Mutating a nanobody against the damage-inducible protein DinB

The target is the damage-inducible protein DinB from Salisediminibacterium.

Target sequence: MYRRINDFRLDWLASVNKAEQVIDTITDETMDQAMEAGHNTLGSLAWHLTQSAFGIGRMLEVPVKPPAAEEQPKTAEELLAHYHNTAESLELGILQHVKDDMLEDRVHFAGEEMAKGQLLRMIIDHQTHHIGQMTVLLRQAGLKVPGIMGPTKEDIEAKRAQSH

Starting nanobody, numbered sequentially along the chain: QVQLVETGGGLVQAGGSLRLSCAASGNILSIFVMGWFRQAPGKQRELVAAIIDDGITNYADSVKGRFTISRDNTKGSVYLQMNSLKPEDTAVYYCAALGWSSRTNEFDYWGRGTQVTVSS

Structure prediction before any mutation:
């Protein structure tokens, strides 16, 4: 649970940066990459991150713009643009409307009740989980995986090539 | 979109048990909360139990300790195990869901319902 809004702000900025790096590696040709047919794709996971950023803002009762599209965008460029716009809208809504003394206030949604600070913790964990899923799918699609939680094999190999 | 289908309703004697199942189809990744409601004749529809994507559960006081909600995220299914059934539990039981992209904080998706009848 967050008890200081500035702690959330720092985590959100880092989480969004990681999400954008991962989404930016998706191409129109790889958007349908899944572990198997009928499973989540790179495109569906990226779109889900956009929808959940909107959903959290709605549950927090902060002003956040809904994504302009109702369905998953058809291009990788649109996927990234929608995520960027929605994540930025959520950040601004939280910065303007949520203070430290509100983080223990409870919100109600569909038969559940949570503190605002609990809900803010959940979106960070939710993004981290799906970013992890996407890095595996990027490898399966033959794409370069960004160094999200440390250097990749590609980063280490590039460093060794520069040393020699 | 999401579609919800309930099964497992029927007639049971007081003190008996039933297990309701709800299968979600369509964009199941978009589902954040699943729950069970019931409506008896001449009564308002009431929440019975809810479960979030993270596994946190909530129960109406009238069913606490007798009913258990559970969720299989792999199948997109939610279950309601109903034990120690009473005639007062007689109702149509509805599965419901709240999506991440919903415009409100109220359940968006509803099943058609399944009848549960508890005889004395």
């Amino acid at each position: 649970m967050y008890r200081r809004i500035n702690d959330f702000r720092l985590d959100w900025l880092a989480s969004v940066n990681k999400a954008e790096q991962v989404i930016d590696t998706i191409t129109d040709e790889t958007m349908d990459q899944a572990m198997e047919a009928g499973h989540n794709t790179l495109g569906s996971l990226a779109w889900h991150l956009t929808q959940s950023a909107f959903g959290i803002g709605r549950m927090l009762e902060v002003p956040v713009k809904p994504p302009a599209a109702e369905e998953q965008p058809k291009t990788a460029e649109e996927l990234l643009a929608h995520y960027h716009n929605t994540a930025e809208s959520l950040e601004l809504g939280i910065l303007q409307h949520v203070k430290d003394d509100m983080l223990e206030d409870r919100v109600h949604f569909a038969g559940e009740e949570m503190a605002k600070g609990q809900l803010l913790r959940m979106i960070i964990d939710h993004q981290t989980h799906h970013i992890g899923q996407m890095t595996v799918l990027l490898r399966q699609a033959g794409l370069k995986v960004p160094g999200i939680m440390g250097p990749t094999k590609e980063d280490i190999e590039a460093k060794r090539a520069q040393s020699h | 979109q999401v579609q919800l289908v309930e099964t497992g309703g029927g007639l049971v004697q007081a003190g008996g048990s039933l297990r309701l199942s709800c299968a979600a189809s369509g964009n199941i990744l978009s589902i954040f909360v699943m729950g069970w409601f019931r409506q008896a004749p001449g009564k308002q529809r009431e929440l019975v139990a809810a479960i979030i994507d993270d596994g946190i559960t909530n129960y109406a006081d009238s069913v606490k300790g007798r009913f258990t909600i559970s969720r299989d995220n792999t199948k997109g299914s939610v279950y309601l195990q109903m034990n120690s059934l009473k005639p007062e539990d007689t109702a149509v039981y509805y599965c419901a869901a709240l999506g991440w992209s919903s415009r409100t904080n109220e359940f968006d998706y509803w099943g058609r319902g399944t009848q549960v009848t508890v005889s004395s």

All structures and outcomes described here are predictions from a structural model, unverified by experiment.

1. L29->S, T57->H and W100->M / DinB: predicted to be strongly unfavorable. In the starting nanobody, L29 of CDR1 lies against the target's N40, S44, L45 and H48, while T57 of CDR2 only grazes target E112. W100 of CDR3 covers the target's helical residues H48, S52, I56, M59 and H126. The variant has no reliable modelled placement. Shrinking two hydrophobic side chains is a plausible cause, although the three mutations cannot be judged separately.

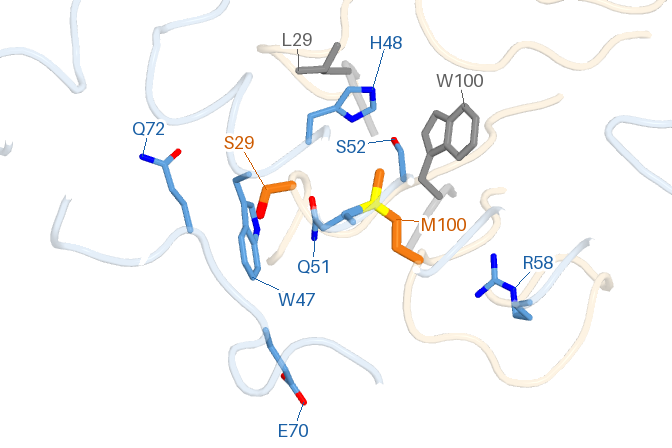
W100->M and L29->S near target H48, Q51, S52 and R58, with old side chains gray, new ones orange and target residues blue. Only one of the repeated predictions is pictured each time, with dashes for its possible hydrogen bonds; the discussion ignores those that don't recur across predictions.

2. Against DinB, the L98->P variant is predicted to perform far worse than the parent sequence. L98, in CDR3, rests on the target's F109 and A110, and with proline there the model finds no convincing complex. Proline shortens the hydrophobic side chain, removes a backbone NH and restricts the chain, so it may disturb both the packing and the shape of the loop.

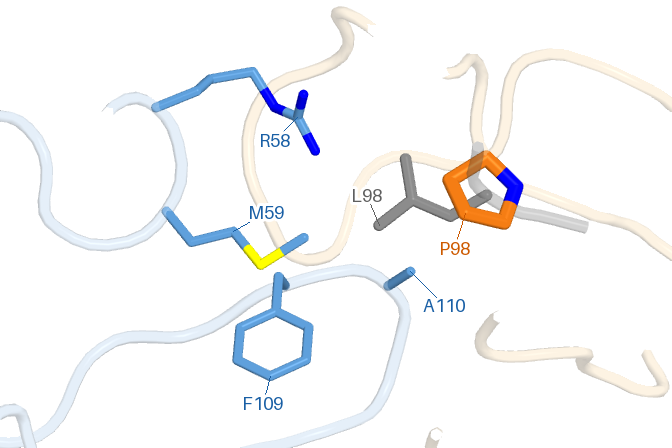
L98->P, overlaid on the parent's pose, near target R58, M59, F109 and A110.

3. The complex between DinB and the variant carrying L98->I, N105->F and F107->L is expected to be much weaker than that of the parent sequence. CDR3 residue N105 normally hydrogen-bonds to target R58, packs against M59 and F109, and pairs its backbone with that of A110. The nanobody's L98 and F107 also touch target A110. The variant's binding geometry is uncertain, but phenylalanine cannot reproduce the side-chain hydrogen bonding of asparagine, which may contribute to the loss.

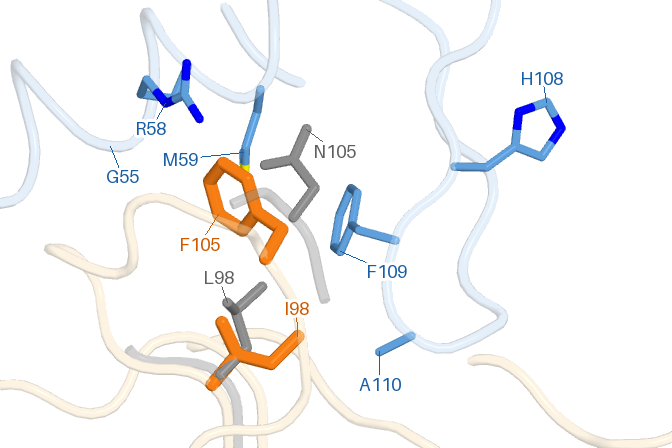
N105->F and L98->I near target R58, M59, F109 and A110.

4. L29->P, I56->L and N58->F / DinB: predicted to be unfavorable. P29 leaves the leucine's patch and merely brushes target Q51, although the nanobody's S30 and D53 gain hydrogen bonds to target H48. In CDR2, L56 makes only slight contact, and F58 trades a hydrogen bond with the target's G111 backbone for packing on E112. The nanobody's L47, I52 and L98 lose contacts along target A110 to E112, suggesting a loosened hold on that turn.

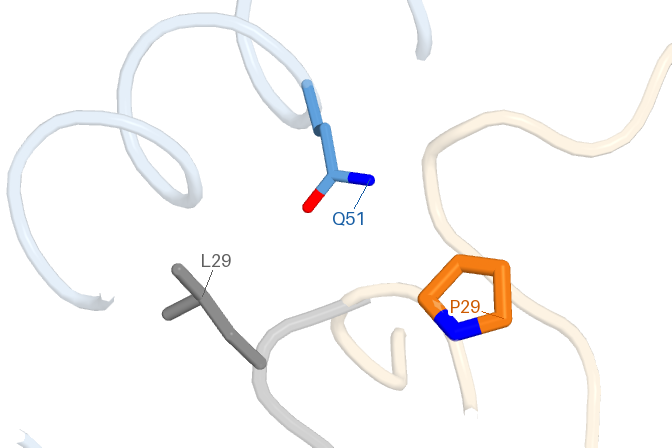
L29->P near target Q51, with the parent overlaid on the variant's pose.

5. Against DinB, the F32->V variant is predicted to perform better than the parent sequence. F32 of CDR1 contacts the target's M59, F109 and M122, whereas valine keeps only M59. The gains appear in CDR3: the G99 backbone hydrogen-bonds to target R58, N105 bonds to the R58 backbone, and W100 packs against target G55. The smaller side chain probably lets CDR3 settle closer to the helix. This variant becomes the parent sequence.

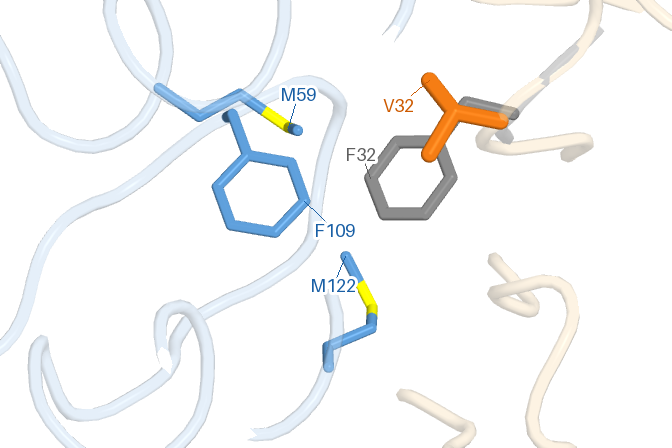
F32->V near target M59, F109 and M122.

6. With L98->F, N105->K and F107->L, the complex with DinB is expected to be far weaker than with the parent sequence. The nanobody's N105 now bonds to both the side chain and the backbone of target R58, while L98 and F107 meet target A110. No dependable pose emerges for the variant. Lysine would bring a positive charge beside the arginine, and phenylalanine might crowd position 98, but neither effect is isolated.

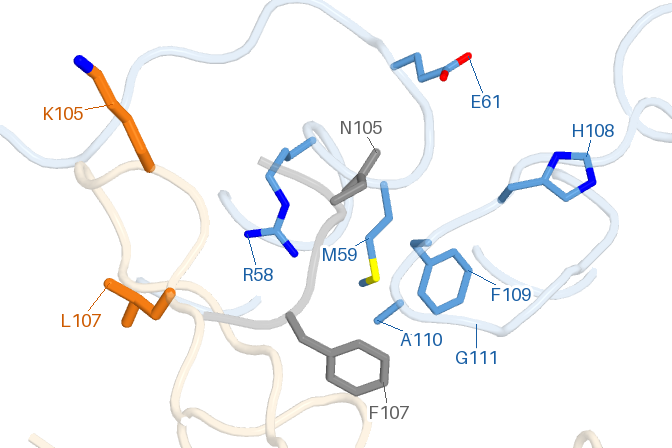
N105->K and F107->L, overlaid on the parent's pose, near target R58, F109 and A110.

7. S102->T, T104->I and N105->R / DinB: predicted to be strongly unfavorable. All three parent residues hydrogen-bond to target R58, with S102 and T104 doing so through their backbones. The model cannot place the variant with confidence. Backbone bonds can survive a substitution only if the loop keeps its shape, and these larger side chains may distort it. R105 could also repel the target's arginine.

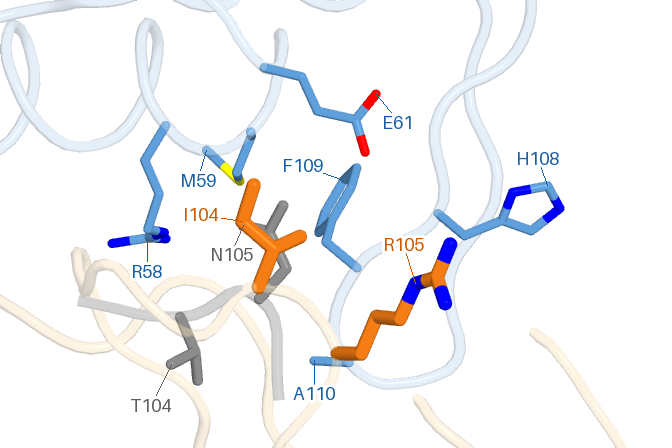
N105->R and T104->I, overlaid on the parent's pose, near target R58, M59 and F109.

8. Against DinB, the variant with L98->D, W100->K and F107->W is predicted to perform far worse than the parent sequence. The parent's W100 spreads across the target's H48, Q51, S52, G55, I56, M59 and M122, while L98 covers F109 and A110, and F107 adjoins A110. The variant yields no trustworthy complex. Charged groups are costly to bury, so they probably suit positions 98 and 100 poorly.

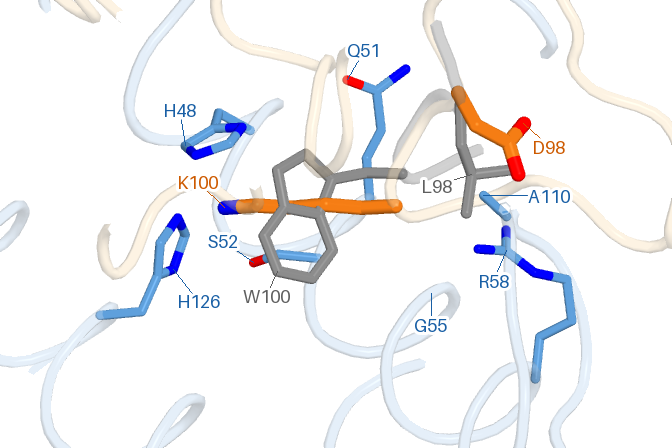
W100->K and L98->D, overlaid on the parent's pose, near target H48, S52, R58 and A110.

9. The T104->S variant is expected to bind DinB about as tightly as the parent sequence. Serine preserves the backbone hydrogen bond to target R58, so the threonine methyl group appears dispensable. The nanobody's D54 gains packing against target M122 without a clear benefit, and the parent sequence is retained.

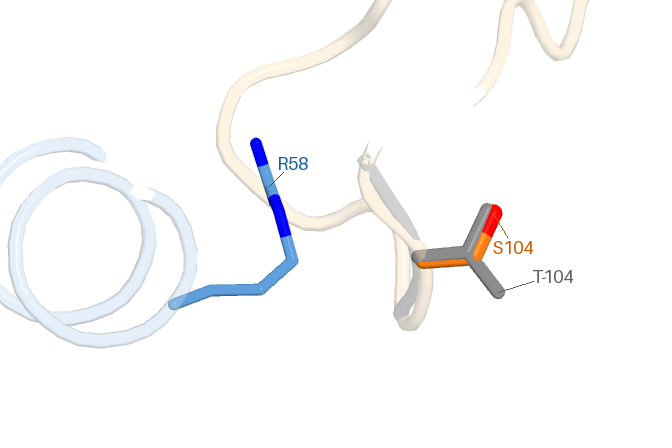
T104->S beside target R58.

10. I51->Y, N58->S and T104->E / DinB: predicted to be strongly unfavorable. In CDR2, Y51 loses the backbone hydrogen bond that isoleucine makes to target E112, and S58 bonds to E112 instead of the G111 backbone. The nanobody's A50 also loses contact with G111. E104 scarcely reaches target R58, giving up the backbone bond without forming a salt bridge. The hold on both the turn and the arginine appears to suffer.

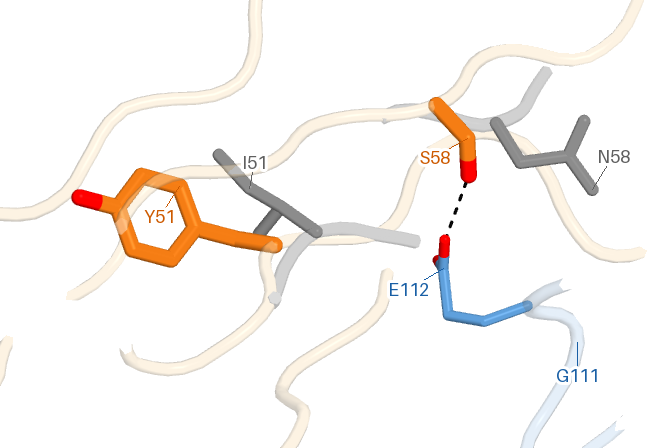
N58->S and I51->Y near target G111 and E112.

11. Against DinB, the variant with L29->V, N105->Y and F107->I is predicted to perform far worse than the parent sequence. Before mutation, L29 contacts the target's N40, L45 and H48, N105 bonds to R58 and A110, and F107 lies against A110. Afterward, no pose is well supported. Tyrosine can form hydrogen bonds, but its hydroxyl may lie too far from the backbone to replace the compact asparagine amide. The other mutations may share responsibility.

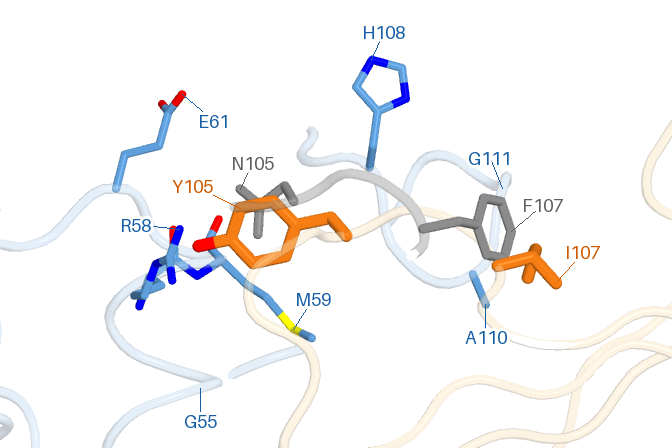
N105->Y and F107->I near target R58, M59 and A110.

12. The L29->N variant is expected to bind DinB less tightly than the parent sequence. Asparagine keeps the backbone hydrogen bond to target H48 and adds bonds to N40 and S44, but loses the leucine's packing. In CDR2, D54 gains contact with target M122, while A50, I51 and I56 lose theirs with target G111, E112 and M114, respectively. The new polar bonds apparently do not repay these losses.

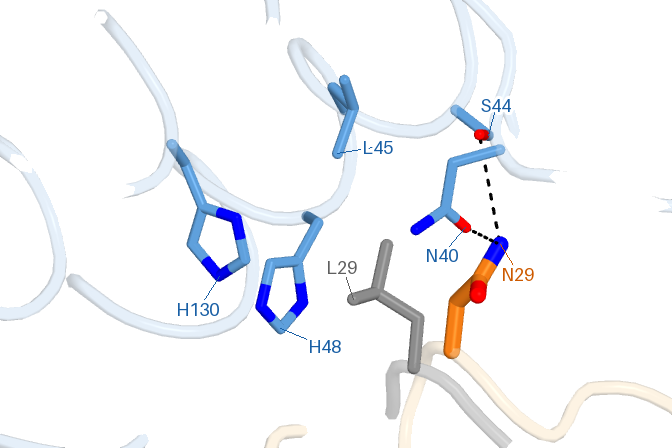
L29->N near target N40, S44, L45 and H48.

13. D54->F, I56->P and F107->S / DinB: predicted to be favorable. The nanobody's D54 hardly touches target M122, whereas phenylalanine packs against it, a natural pairing of an aromatic ring with methionine. P56 and S107 make lighter contact with target M114 and A110, respectively, than their predecessors, and the nanobody's I51 loses its backbone bond to target E112. The new hydrophobic contact may outweigh these losses, though its contribution is not isolated. All three mutations enter the parent sequence.

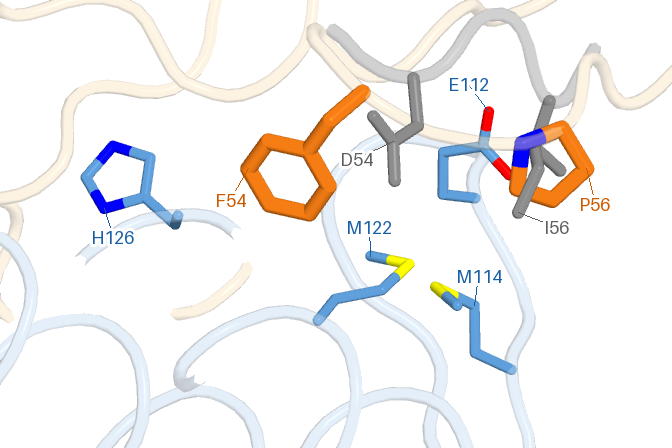
D54->F and I56->P near target E112, M114, M122 and H126.

14. Against DinB, the variant with V33->Q, L98->H and N105->I is predicted to perform far worse than the parent sequence. V33 of CDR1 and L98 of CDR3 together cover the target's F109 and A110, with V33 also reaching E112. The variant cannot be reliably positioned. It puts polar groups on this nonpolar patch and removes the amide that bonds to target R58, so the chemistry is plausibly mismatched in both places.

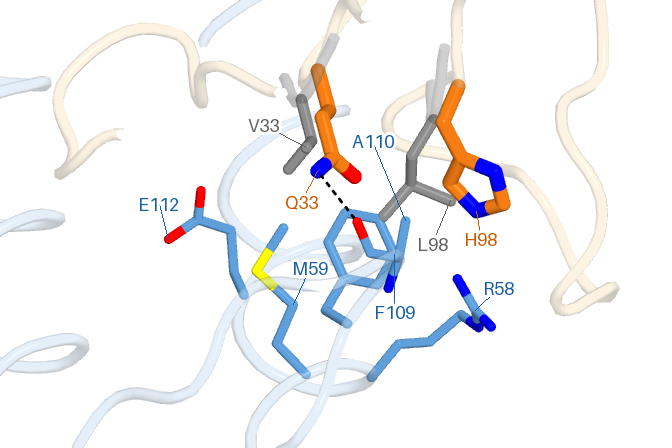
V33->Q and L98->H near target F109, A110 and E112.

15. With I52->H, L98->Q and N105->W, the complex with DinB is expected to be much weaker than with the parent sequence. I52 of CDR2 packs against the target's F109 and E112 and bonds to E112 through its backbone. L98 and N105 also contact target F109. The model settles on no credible arrangement for the variant, perhaps because two residues around that ring become polar while a third becomes much bulkier.

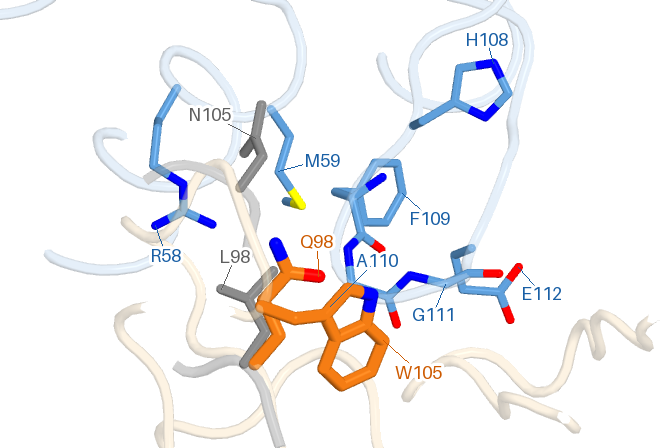
N105->W and L98->Q, overlaid on the parent's pose, near target R58, F109 and A110.

16. R103->A, N105->D and S107->N / DinB: predicted to be strongly unfavorable. The long side chain of CDR3 residue R103 lies against the target's F54 and P66, while S107 only skims target A110. The variant's pose is unresolved. Alanine gives up the arginine's reach, and aspartate, though it might attract target R58, lacks the amide NH2 that can donate a bond to a backbone carbonyl. Either change could matter.

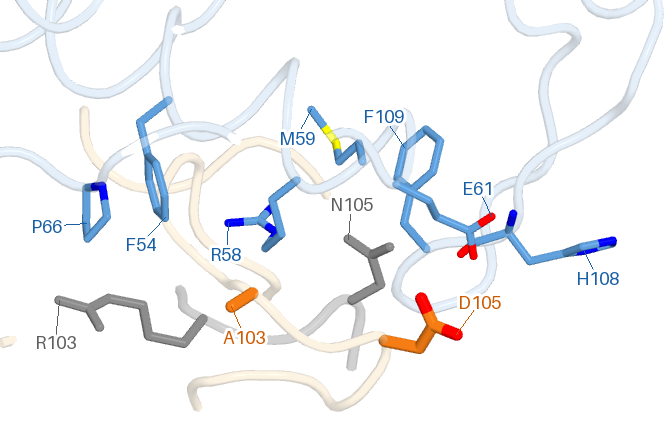
N105->D and R103->A, overlaid on the parent's pose, near target F54, R58 and P66.

17. Against DinB, the variant with T57->A, G99->L and T104->S is predicted to perform better than the parent sequence. A57 grazes target E112 as threonine does, and L99 and S104 retain their backbone bonds to target R58. The only added contact is packing of the nanobody's N58 against target E112, which leaves the gain largely unexplained. T104->S alone is neutral in an earlier parent, and replacing glycine may stiffen CDR3, but that is conjecture. All three mutations are kept.

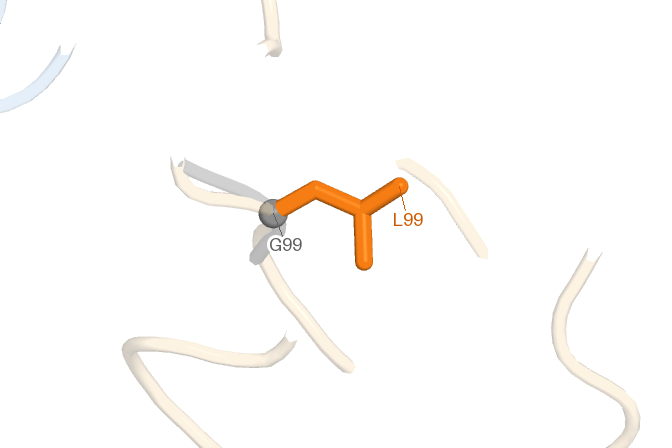
G99->L, with no target residue close enough to be drawn.

The best design carries F32->V, D54->F, I56->P, T57->A, G99->L, T104->S and F107->S. It is predicted to perform far better than the starting nanobody, with a confidently modelled interface.

Final sequence: QVQLVETGGGLVQAGGSLRLSCAASGNILSIVVMGWFRQAPGKQRELVAAIIDFGPANYADSVKGRFTISRDNTKGSVYLQMNSLKPEDTAVYYCAALLWSSRSNESDYWGRGTQVTVSS

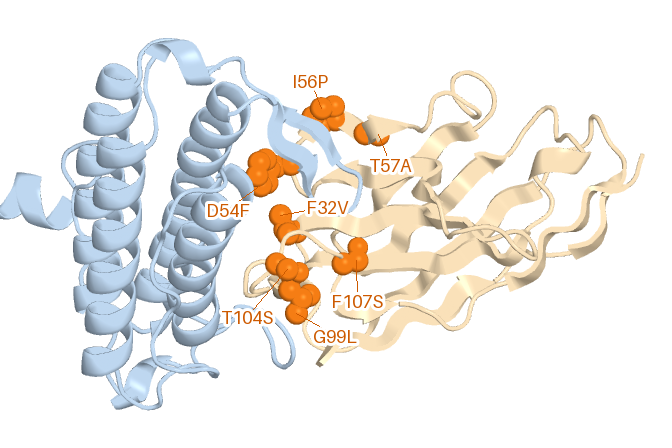
The whole final complex, with DinB pale blue, the nanobody pale orange and the side chains that differ from the start as orange spheres.

The predictions favor a binder whose CDR3 surrounds target R58, using the backbones of residues 99, 100, 102 and 104 and the compact amide of N105. They favor a broad aromatic, W100, on the helical surface around target H48 to M59, with R103 reaching target F54 and P66. Every variant replacing W100 or N105 fares far worse, though always alongside other mutations.

At the target's turn from F109 to E112, the predictions favor aliphatic side chains at nanobody positions 33, 52 and 98, with N58 bonding to the target's G111 backbone. Leucine is preferred at position 29 beside target H48, and valine over phenylalanine at position 32. An aromatic at position 54 appears to suit target M122 and H126, while positions 57, 104 and 107 accept small residues.

The changes to avoid, on these predictions, are proline at position 98, asparagine in place of L29, and combinations that put polar groups against target F109 or bulky or charged side chains at nanobody positions 104 and 105.